The target is a bacterial DUF4258 domain-containing protein, and the sequence here may be just one domain of it. The binding site spans several strands and the neighbouring loops and helices, mixing hydrophobic side chains with charged ones. Every structure and binding effect described here comes from computation rather than experiment.

The target sequence is: MKIQYSKHALAKIEERKIDKTLIERVLINAELTFYDIVNRTFVGISKVKIQEFETNLVVVYTKSEENFKIVTVYPCKNIEKEIKAKEKNRWIRI

The binder is a nanobody, which starts as: QVQLQESGGGSVQAGGSLKLSCAASGRTTDISAMGWFRQAPGQDREFVATISKKGKTQYADSVKGRFTISRDNAKNTGYLQMNSLKPEDTAVYYCAAFIRDPSGPLAPYVYWGQGTQVTVSS

This is the structural model for those sequences.
């Protein structure tokens, strides 16, 4: 498994102080997984701790065989609201 | 590990109907959703419809009300009923299978078919 990060994802990781090992855990074993039909990306979501706070980490990535490219990452406090919004027109649950 | 074979494409006059099929083989128990996408010459591949294992559907606005996606989980086959066809629906139609296998190291995954041509003449 090879993981590459986009320039945008690296900036978000630094800005939010996200441990890359959390991102890797989401790639391997997400609690929820969606496919974004507009961007043609996978979306993995898991509950994580970032600097003592429990939150949901959303990892947006593409995948080609054994290679992952992280497009962006973000913590999301109200994941149910995000899912309802995105499932309407963009995310299919897988 | 999953192979997809589309069928049912062809030529039809505007206003006509076609039904596409997508037969999945291999490790099909892990298919959590099936979908249809299409690509016209010189265009990007665009979303048409998806259906989850539990039957929840989504459609592109351009086909809503005219196309119906369905699946037969026992046969591992997805279908796209296309009614009131227009010349703008002319494209190669691709089946997609979305896999979530919690025991597999490469989950999730998307498998694509080879495509079937749909041509709608005026």
């Amino acid at each position: 498994m090879k993981i590459q990060y986009s320039k945008h994802a690296l900036a978000k990781i630094e800005e939010r102080k996200i441990d890359k090992t959390l991102i890797e855990r989401v790639l391997i074993n997400a609690e929820l997984t969606f496919y974004d039909i507009v961007n043609r990306t996978f979306v993995g979501i898991s509950k994580v701790k970032i600097q003592e706070f429990e939150t949901n980490l959303v990892v947006v990535y593409t995948k080609s065989e054994e290679n992952f490219k992280i497009v962006t990452v973000y913590p999301c406090k109200n994941i149910e609201k995000e899912i309802k919004a995105k499932e309407k027109n963009r995310w299919i649950r897988i | 590990q999953v192979q997809l074979q589309e069928s049912g494409g062809g030529s039809v006059q505007a206003g006509g109907s076609l039904k596409l099929s997508c037969a999945a083989s291999g490790r099909t128990t892990d298919i959590s959703a099936m979908g249809w996408f299409r690509q016209a010459p010189g265009q990007d591949r665009e979303f048409v419809a998806t259906i989850s294992k539990k039957g929840k559907t989504q459609y592109a606005d351009s086909v809503k009300g005219r196309f119906t996606i369905s699946r037969d989980n026992a046969k591992n086959t997805g279908y796209l009923q296309m009614n009131s066809l227009k010349p703008e629906d002319t494209a190669v139609y691709y089946c997609a299978a979305f896999i979530r296998d919690p025991s597999g190291p490469l989950a999730p995954y998307v498998y694509w078919g080879q495509g079937t041509q749909v041509t709608v003449s005026s």

Residues are numbered sequentially along each chain, not by an antibody scheme. At the outset, the nanobody's CDR3 loop lies across the target's Thr33, Tyr35, Phe42, Lys63, Ile92 and Ile94, while CDR2 reaches Glu87 and Ile92. Each design edits the best one so far, called the parent.

What does F98I/P108D, in CDR3, do to the starting design? Predicted affinity falls sharply. In the parent, the binder's Phe98 rests against the target's Tyr35, Ile92 and Ile94, while its Pro108 covers Thr33, Phe42 and Ile94 and hydrogen-bonds through its backbone to Lys63. The variant has no reliable pose. Losing an aromatic ring and bringing a charge to a greasy surface could both contribute.

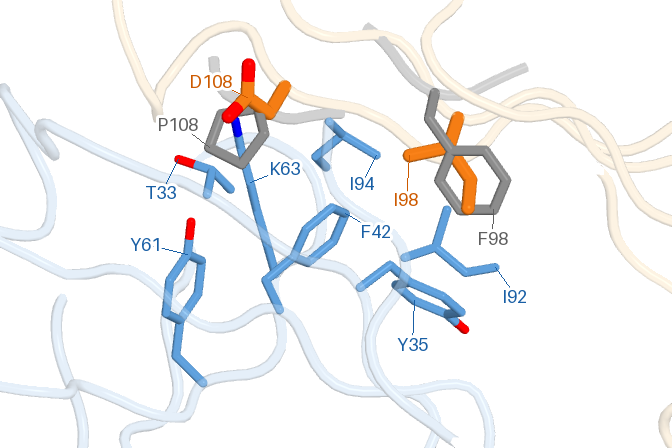
F98I/P108D near the target's Tyr35, Phe42 and Ile94, with old side chains gray, new ones orange and target residues blue. Only one of the repeated predictions is pictured each time, with dashes for its possible hydrogen bonds; some don't hold up in repeat predictions, and the text doesn't count them.

How does T50I/A107I fare? It comes out ahead in the prediction and becomes the parent. In CDR2, Ile50 meets the target's Ile92 just as threonine did. In CDR3, Ala107 only grazed Leu27 and Lys63, whereas isoleucine settles against Ile28 and Phe68. Filling that hydrophobic spot plausibly outweighs contacts lost by the binder's Ser32 and Phe98, though neither edit is tested alone.

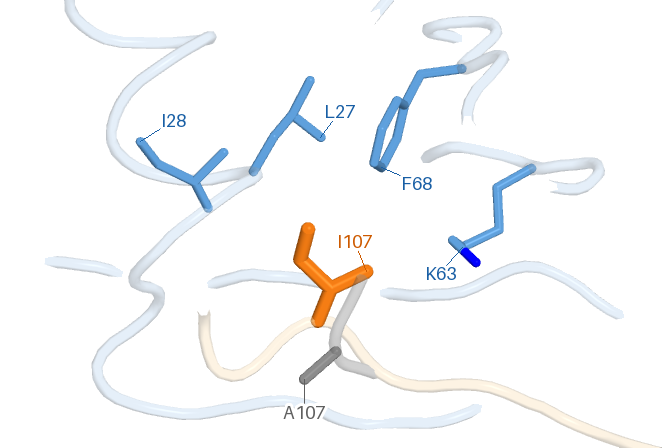
A107I with the target's Leu27, Ile28, Lys63 and Phe68.

What about P108L/Y109R, side by side in CDR3? The pair is expected to hurt badly, and no dependable pose emerges. The binder's Tyr109 had only brushed the target's Phe42, Lys63 and Glu65, so Pro108 had more to lose. Leucine is hydrophobic too, but lacks the ring that restrains proline's backbone.

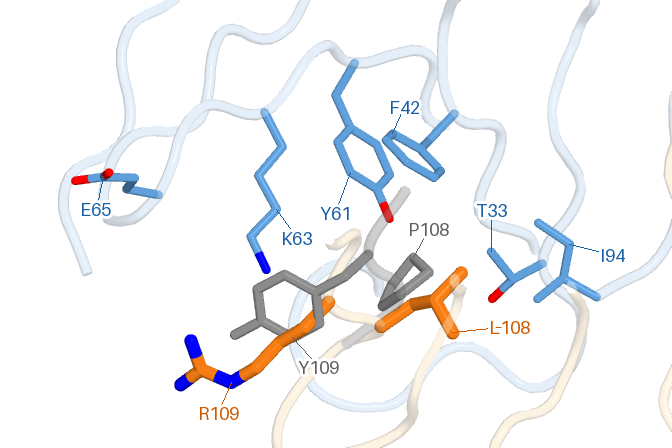
P108L/Y109R with the target's Thr33, Phe42, Lys63 and Glu65.

Where does P105L/Y109W, also in CDR3, land? It comes out behind in the prediction. Position 105 makes no lasting contact as either residue. The larger Trp109 lies against the target's Lys63, Ser64 and Glu65, but the binder's Pro108 loses its backbone hydrogen bond to Lys63. The extra contact may come at the cost of shifting the loop.

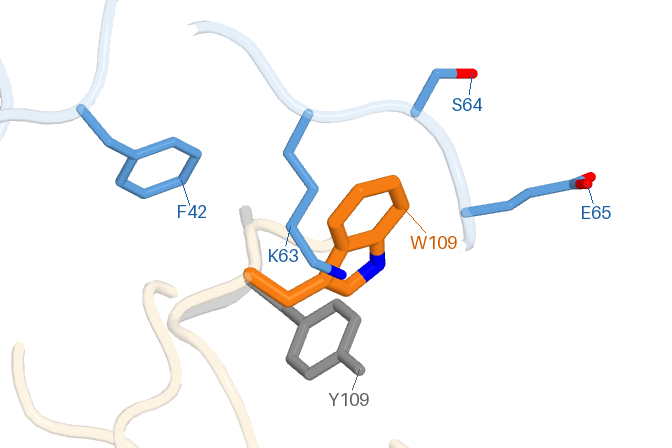
Y109W with the target's Lys63, Ser64 and Glu65.

What happens with I50L/P105R? Predicted affinity falls. Leu50 keeps the contact with the target's Ile92, and Arg105, like the proline before it, finds no steady partner. The hydrogen bond from the binder's Pro108 to Lys63 disappears again, suggesting an indirect effect on the shape of CDR3.

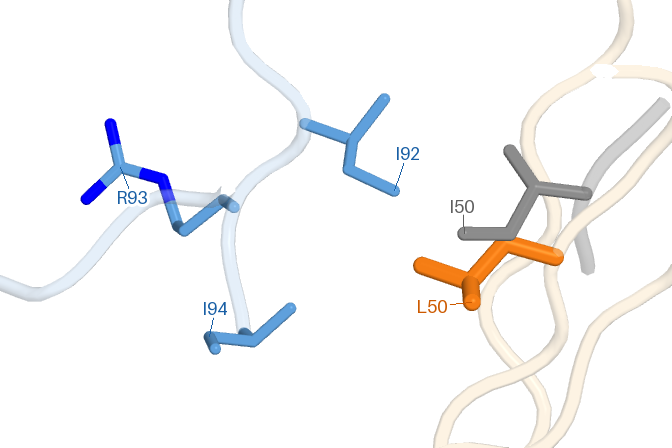
I50L with the target's Ile92, Arg93 and Ile94.

How do the proline replacements P105M/P108A compare? They trail the parent in the prediction. Met105 reaches the target's Ile28, and the binder's Ser32 regains Ile94. Ala108, however, keeps only Phe42, giving up Thr33 and the bond to Lys63. The new contacts apparently do not make up for that.

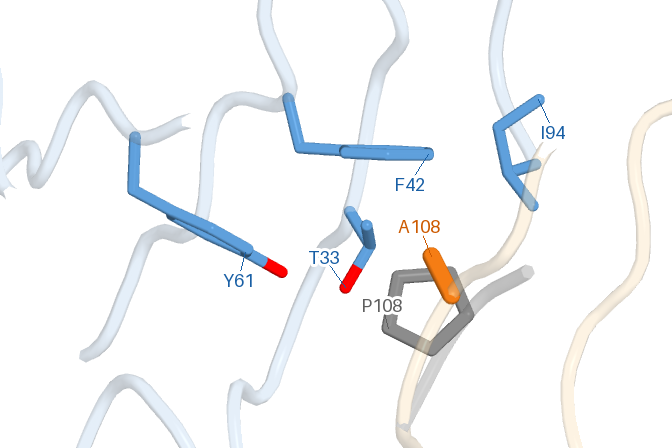
P108A with the target's Thr33, Phe42, Tyr61 and Ile94.

What comes of S32T/Q58K/V110L, an edit in each CDR? Predicted affinity rises, and all three are carried forward. Thr32 skims the target's Ile94 much as serine did. Gln58 had only light contacts in the parent, whereas Lys58 hydrogen-bonds to the backbone of Glu87 and leans on Ile92, a fitting use of lysine's polar tip and hydrocarbon stem. Position 110 moves from Phe42 to Tyr35, while the binder's Phe98 picks up Phe42. The credit cannot be divided among the edits.

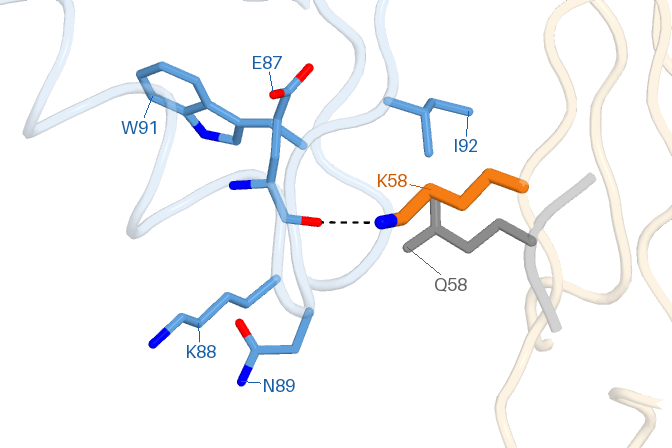
Q58K with the target's Glu87, Lys88 and Ile92.

What is the effect of A33V/L106K? It is expected to help, and this design becomes the parent. In CDR1, Val33 reaches the target's Ile94, where alanine had no steady contact. In CDR3, Leu106 only grazed Ile28, Ala30 and Thr33, but Lys106 rests on Asn29 and forms a backbone-to-backbone hydrogen bond with Ile28. That bond needs no charge, so loop placement may be what matters. The binder's Phe98 lets go of Phe42.

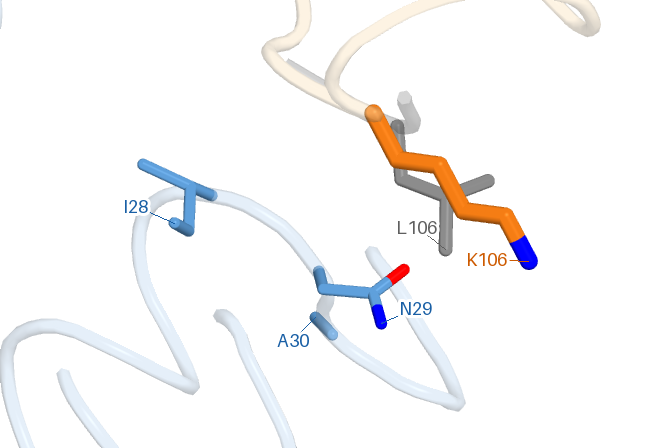
L106K with the target's Ile28, Asn29 and Ala30.

How does K106G/P108A, with smaller residues in CDR3, turn out? It comes out behind in the prediction. Gly106 trades the target's Ile28 and Asn29 for a backbone hydrogen bond to Thr33, and Ala108 again holds only Phe42. Elsewhere the binder's Val33 leaves Ile94, its Tyr109 meets Lys63, and its framework Asp44 forms a salt bridge with Arg40. A more flexible loop may explain the net loss.

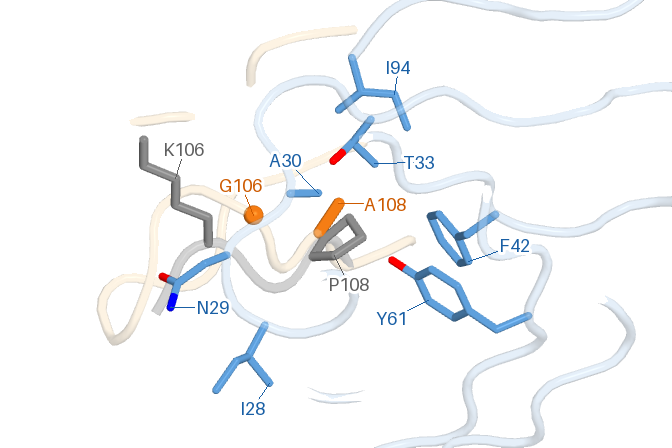
K106G/P108A with the target's Ile28, Asn29, Thr33 and Phe42.

What does I50L/R100Y/P105L bring? Predicted affinity is about level, so the parent stays. Leu50 still sits on the target's Ile92. In CDR3, position 100 remains marginal, with tyrosine just brushing Thr33, and Leu105 firms up a faint contact with Ile28. Evidently, neither Leu50 nor the loss of Pro105 always brings a net cost.

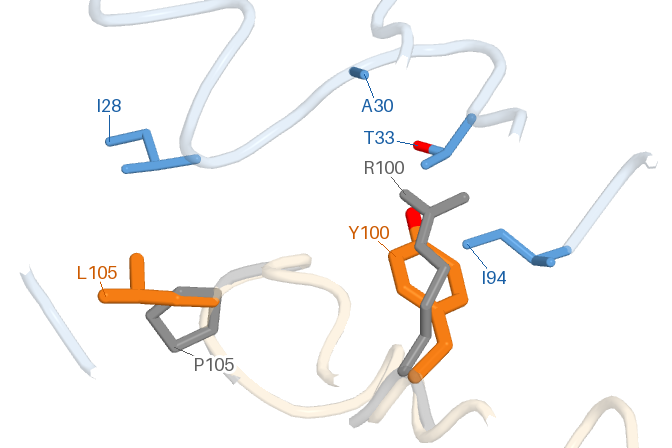
R100Y/P105L with the target's Ile28, Ala30, Thr33 and Ile94.

And F98H/L110G, at either end of CDR3? It comes out far behind in the prediction, without a trustworthy pose. In the parent, both residues press on the target's Tyr35, and Phe98 also covers Ile92 and Ile94. Histidine is smaller and more polar, and glycine has no side chain, so the pair probably strips this patch of its hydrophobic cover.

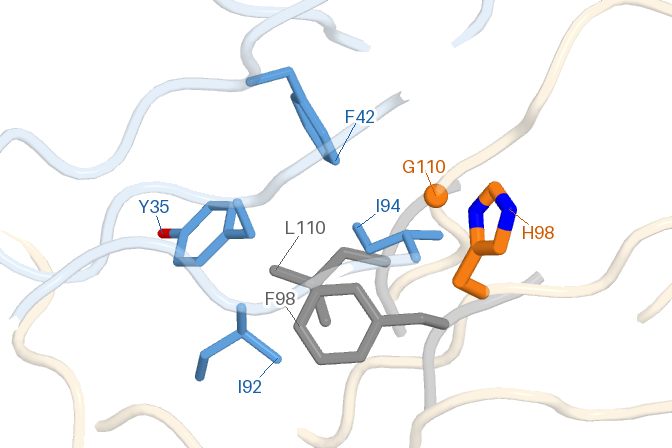
F98H/L110G with the target's Tyr35, Phe42, Ile92 and Ile94.

What follows from V33D/F98G? Predicted affinity drops steeply, and the model cannot place the binder with confidence. Both original side chains lay against the target's Ile94. Glycine removes the ring that also met Tyr35 and Ile92, while aspartate brings a charge that is costly to bury beside isoleucine. Either could be damaging.

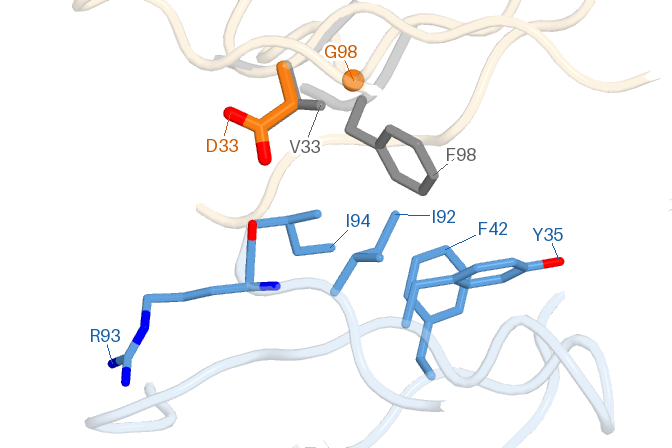
V33D/F98G laid onto the parent's pose, with the target's Tyr35, Ile92 and Ile94.

How does Y109H/L110R perform? It is expected to hurt. His109 hydrogen-bonds to the target's Lys63, which tyrosine barely reached, and Arg110 adds a hydrogen bond to Tyr35 while still lying against it. The binder's Asp44 also pairs with Arg40, and its Arg100 meets Ile94. These gains do not explain the result, although pulling polar groups out of water has a cost that new bonds may not repay.

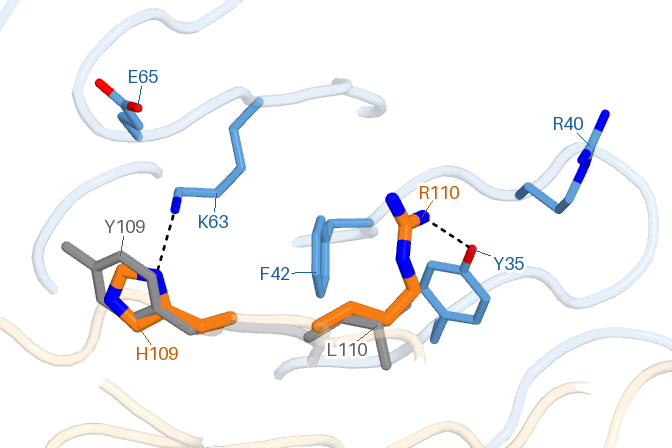
Y109H/L110R with the target's Tyr35, Phe42 and Lys63.

What about three consecutive CDR3 edits, K106Q/I107W/P108M? Predicted affinity falls. Trp107 spreads over the target's Met1, Lys63, Glu66 and Phe68 and hydrogen-bonds to the backbone of Leu27, but leaves Ile28. Gln106 loses its backbone bond to Ile28, and Met108 touches Thr33 and Ile94 while giving up Phe42 and the Lys63 bond. The binder's Phe98 and Tyr109 gain contacts, yet the broader footprint seems a poor exchange for the parent's fit.

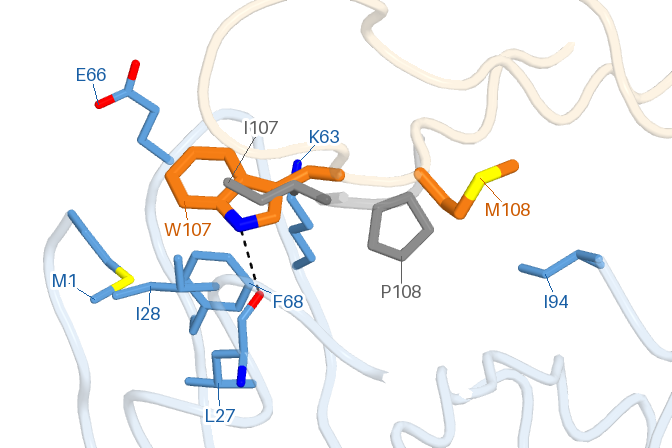
I107W/P108M with the target's Leu27, Ile28, Lys63, Phe68 and Ile94.

Where does I107L/P108A stand? It lags the parent in the prediction. Leu107 retains both Ile28 and Phe68 on the target, while Ala108 once more sheds Thr33 and the Lys63 bond. The shifts around the binder's Val33, Asp44 and Tyr109 repeat those seen with K106G/P108A, which points to the shared alanine as the likelier cause.

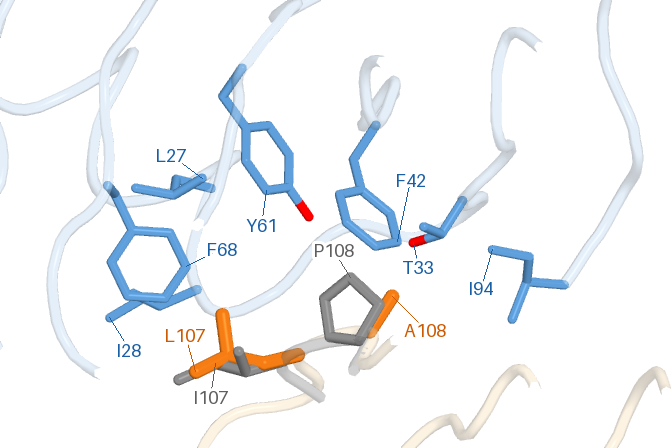
I107L/P108A with the target's Ile28, Thr33, Phe42 and Phe68.

What does F98P/P108G do? Predicted affinity falls a long way. Pro98 touches the target's Tyr35 and Phe42 but misses Ile92 and Ile94. Gly108 exchanges all of proline's contacts for a backbone hydrogen bond to Tyr61. The binder's Val33 slides from Ile94 to Ile92, and its Phe37 and Tyr109 find Arg40 and Lys63. Stiffening one part of CDR3 while loosening another probably disturbs how it sits.

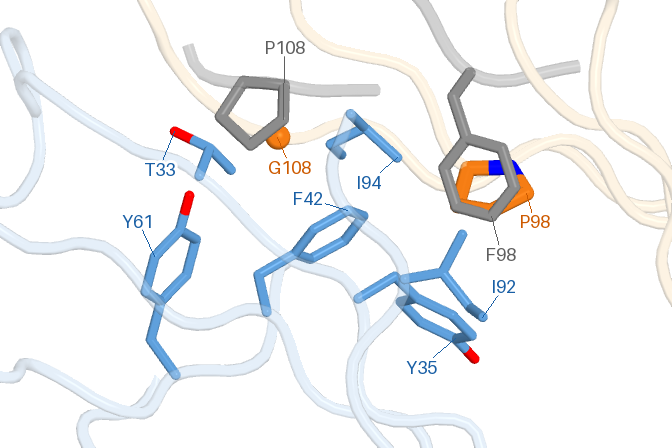
F98P/P108G with the target's Tyr35, Phe42, Tyr61, Ile92 and Ile94.

How does V33I/L110P fare? It is expected to hurt severely, and no convincing pose is found. The parent's Val33 met the target's Ile94, and its Leu110 met Tyr35. Isoleucine is a modest enlargement, whereas proline shortens the side chain and constrains the backbone, making L110P the stronger suspect, though it is not isolated.

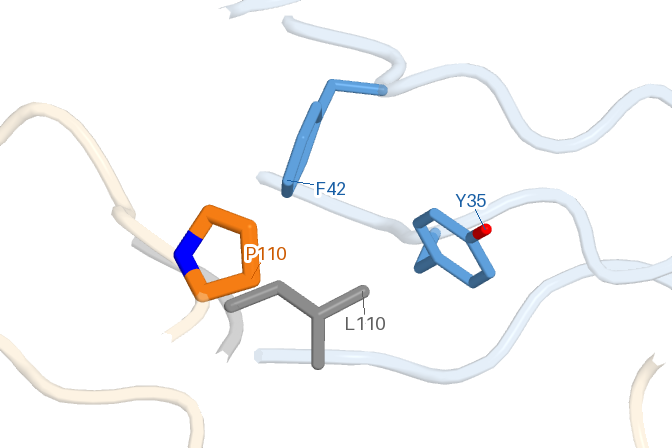
L110P with the target's Tyr35 and Phe42.

What happens with I50T/I99T? It comes out ahead in the prediction, and both edits are kept. Position 50 returns to threonine and still touches the target's Ile92, while Thr99 in CDR3 grazes Ile94, where isoleucine had no stable contact. The larger changes lie elsewhere. The binder's Thr32 settles on Ile94, its Phe47 reaches Ile92 and its Asp44 bridges to Arg40, while Val33 loses Ile94 and Phe98 loses Ile92. The gain may reflect a slight reseating of the nanobody.

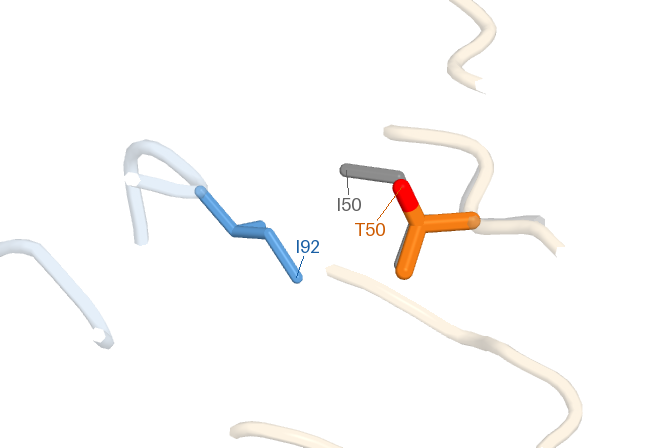
I50T with the target's Ile92.

That design is the best overall. It carries S32T/A33V/Q58K/I99T/L106K/A107I/V110L, has a confidently modelled interface, and comes out far ahead of the start in the prediction.

Its sequence is: QVQLQESGGGSVQAGGSLKLSCAASGRTTDITVMGWFRQAPGQDREFVATISKKGKTKYADSVKGRFTISRDNAKNTGYLQMNSLKPEDTAVYYCAAFTRDPSGPKIPYLYWGQGTQVTVSS

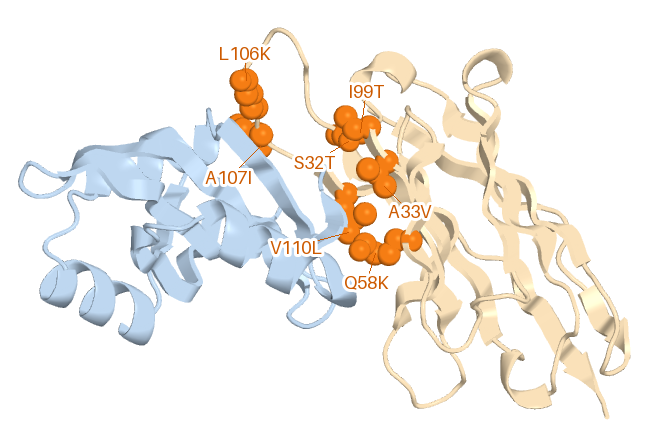
The final complex, with the target pale blue, the binder pale orange and side chains that differ from the start as orange spheres.

For this target, the predictions favor hydrophobic cover held in place by a well-shaped CDR3. The binder's Phe98 lies on the target's Tyr35 and Ile94, and its Pro108 covers Thr33 and Phe42 while bonding to Lys63. Every design replacing either is predicted to bind worse, though always alongside other edits. A medium aliphatic side chain suits position 107, against Ile28 and Phe68, and position 110, against Tyr35. The binder's Thr32, Val33, Phe47 and Thr50 complete the cover over Ile92 and Ile94, with no clear need for a more hydrophobic residue at 50.

Around that core, the favored designs hydrogen-bond to the target's backbone, from the binder's Lys58 to Glu87 and from the main chain of its Lys106 to Ile28. In the final model, the binder's Tyr109 also bonds to Glu66, and its Asp44 pairs with Arg40, although that salt bridge appears in weaker designs too.

The predictions argue against charge at binder positions 33 and 108, against glycine, proline or arginine at 110, and against adding bulk or polar contacts at the expense of CDR3's hold on the target's Ile28, Phe42 and Lys63.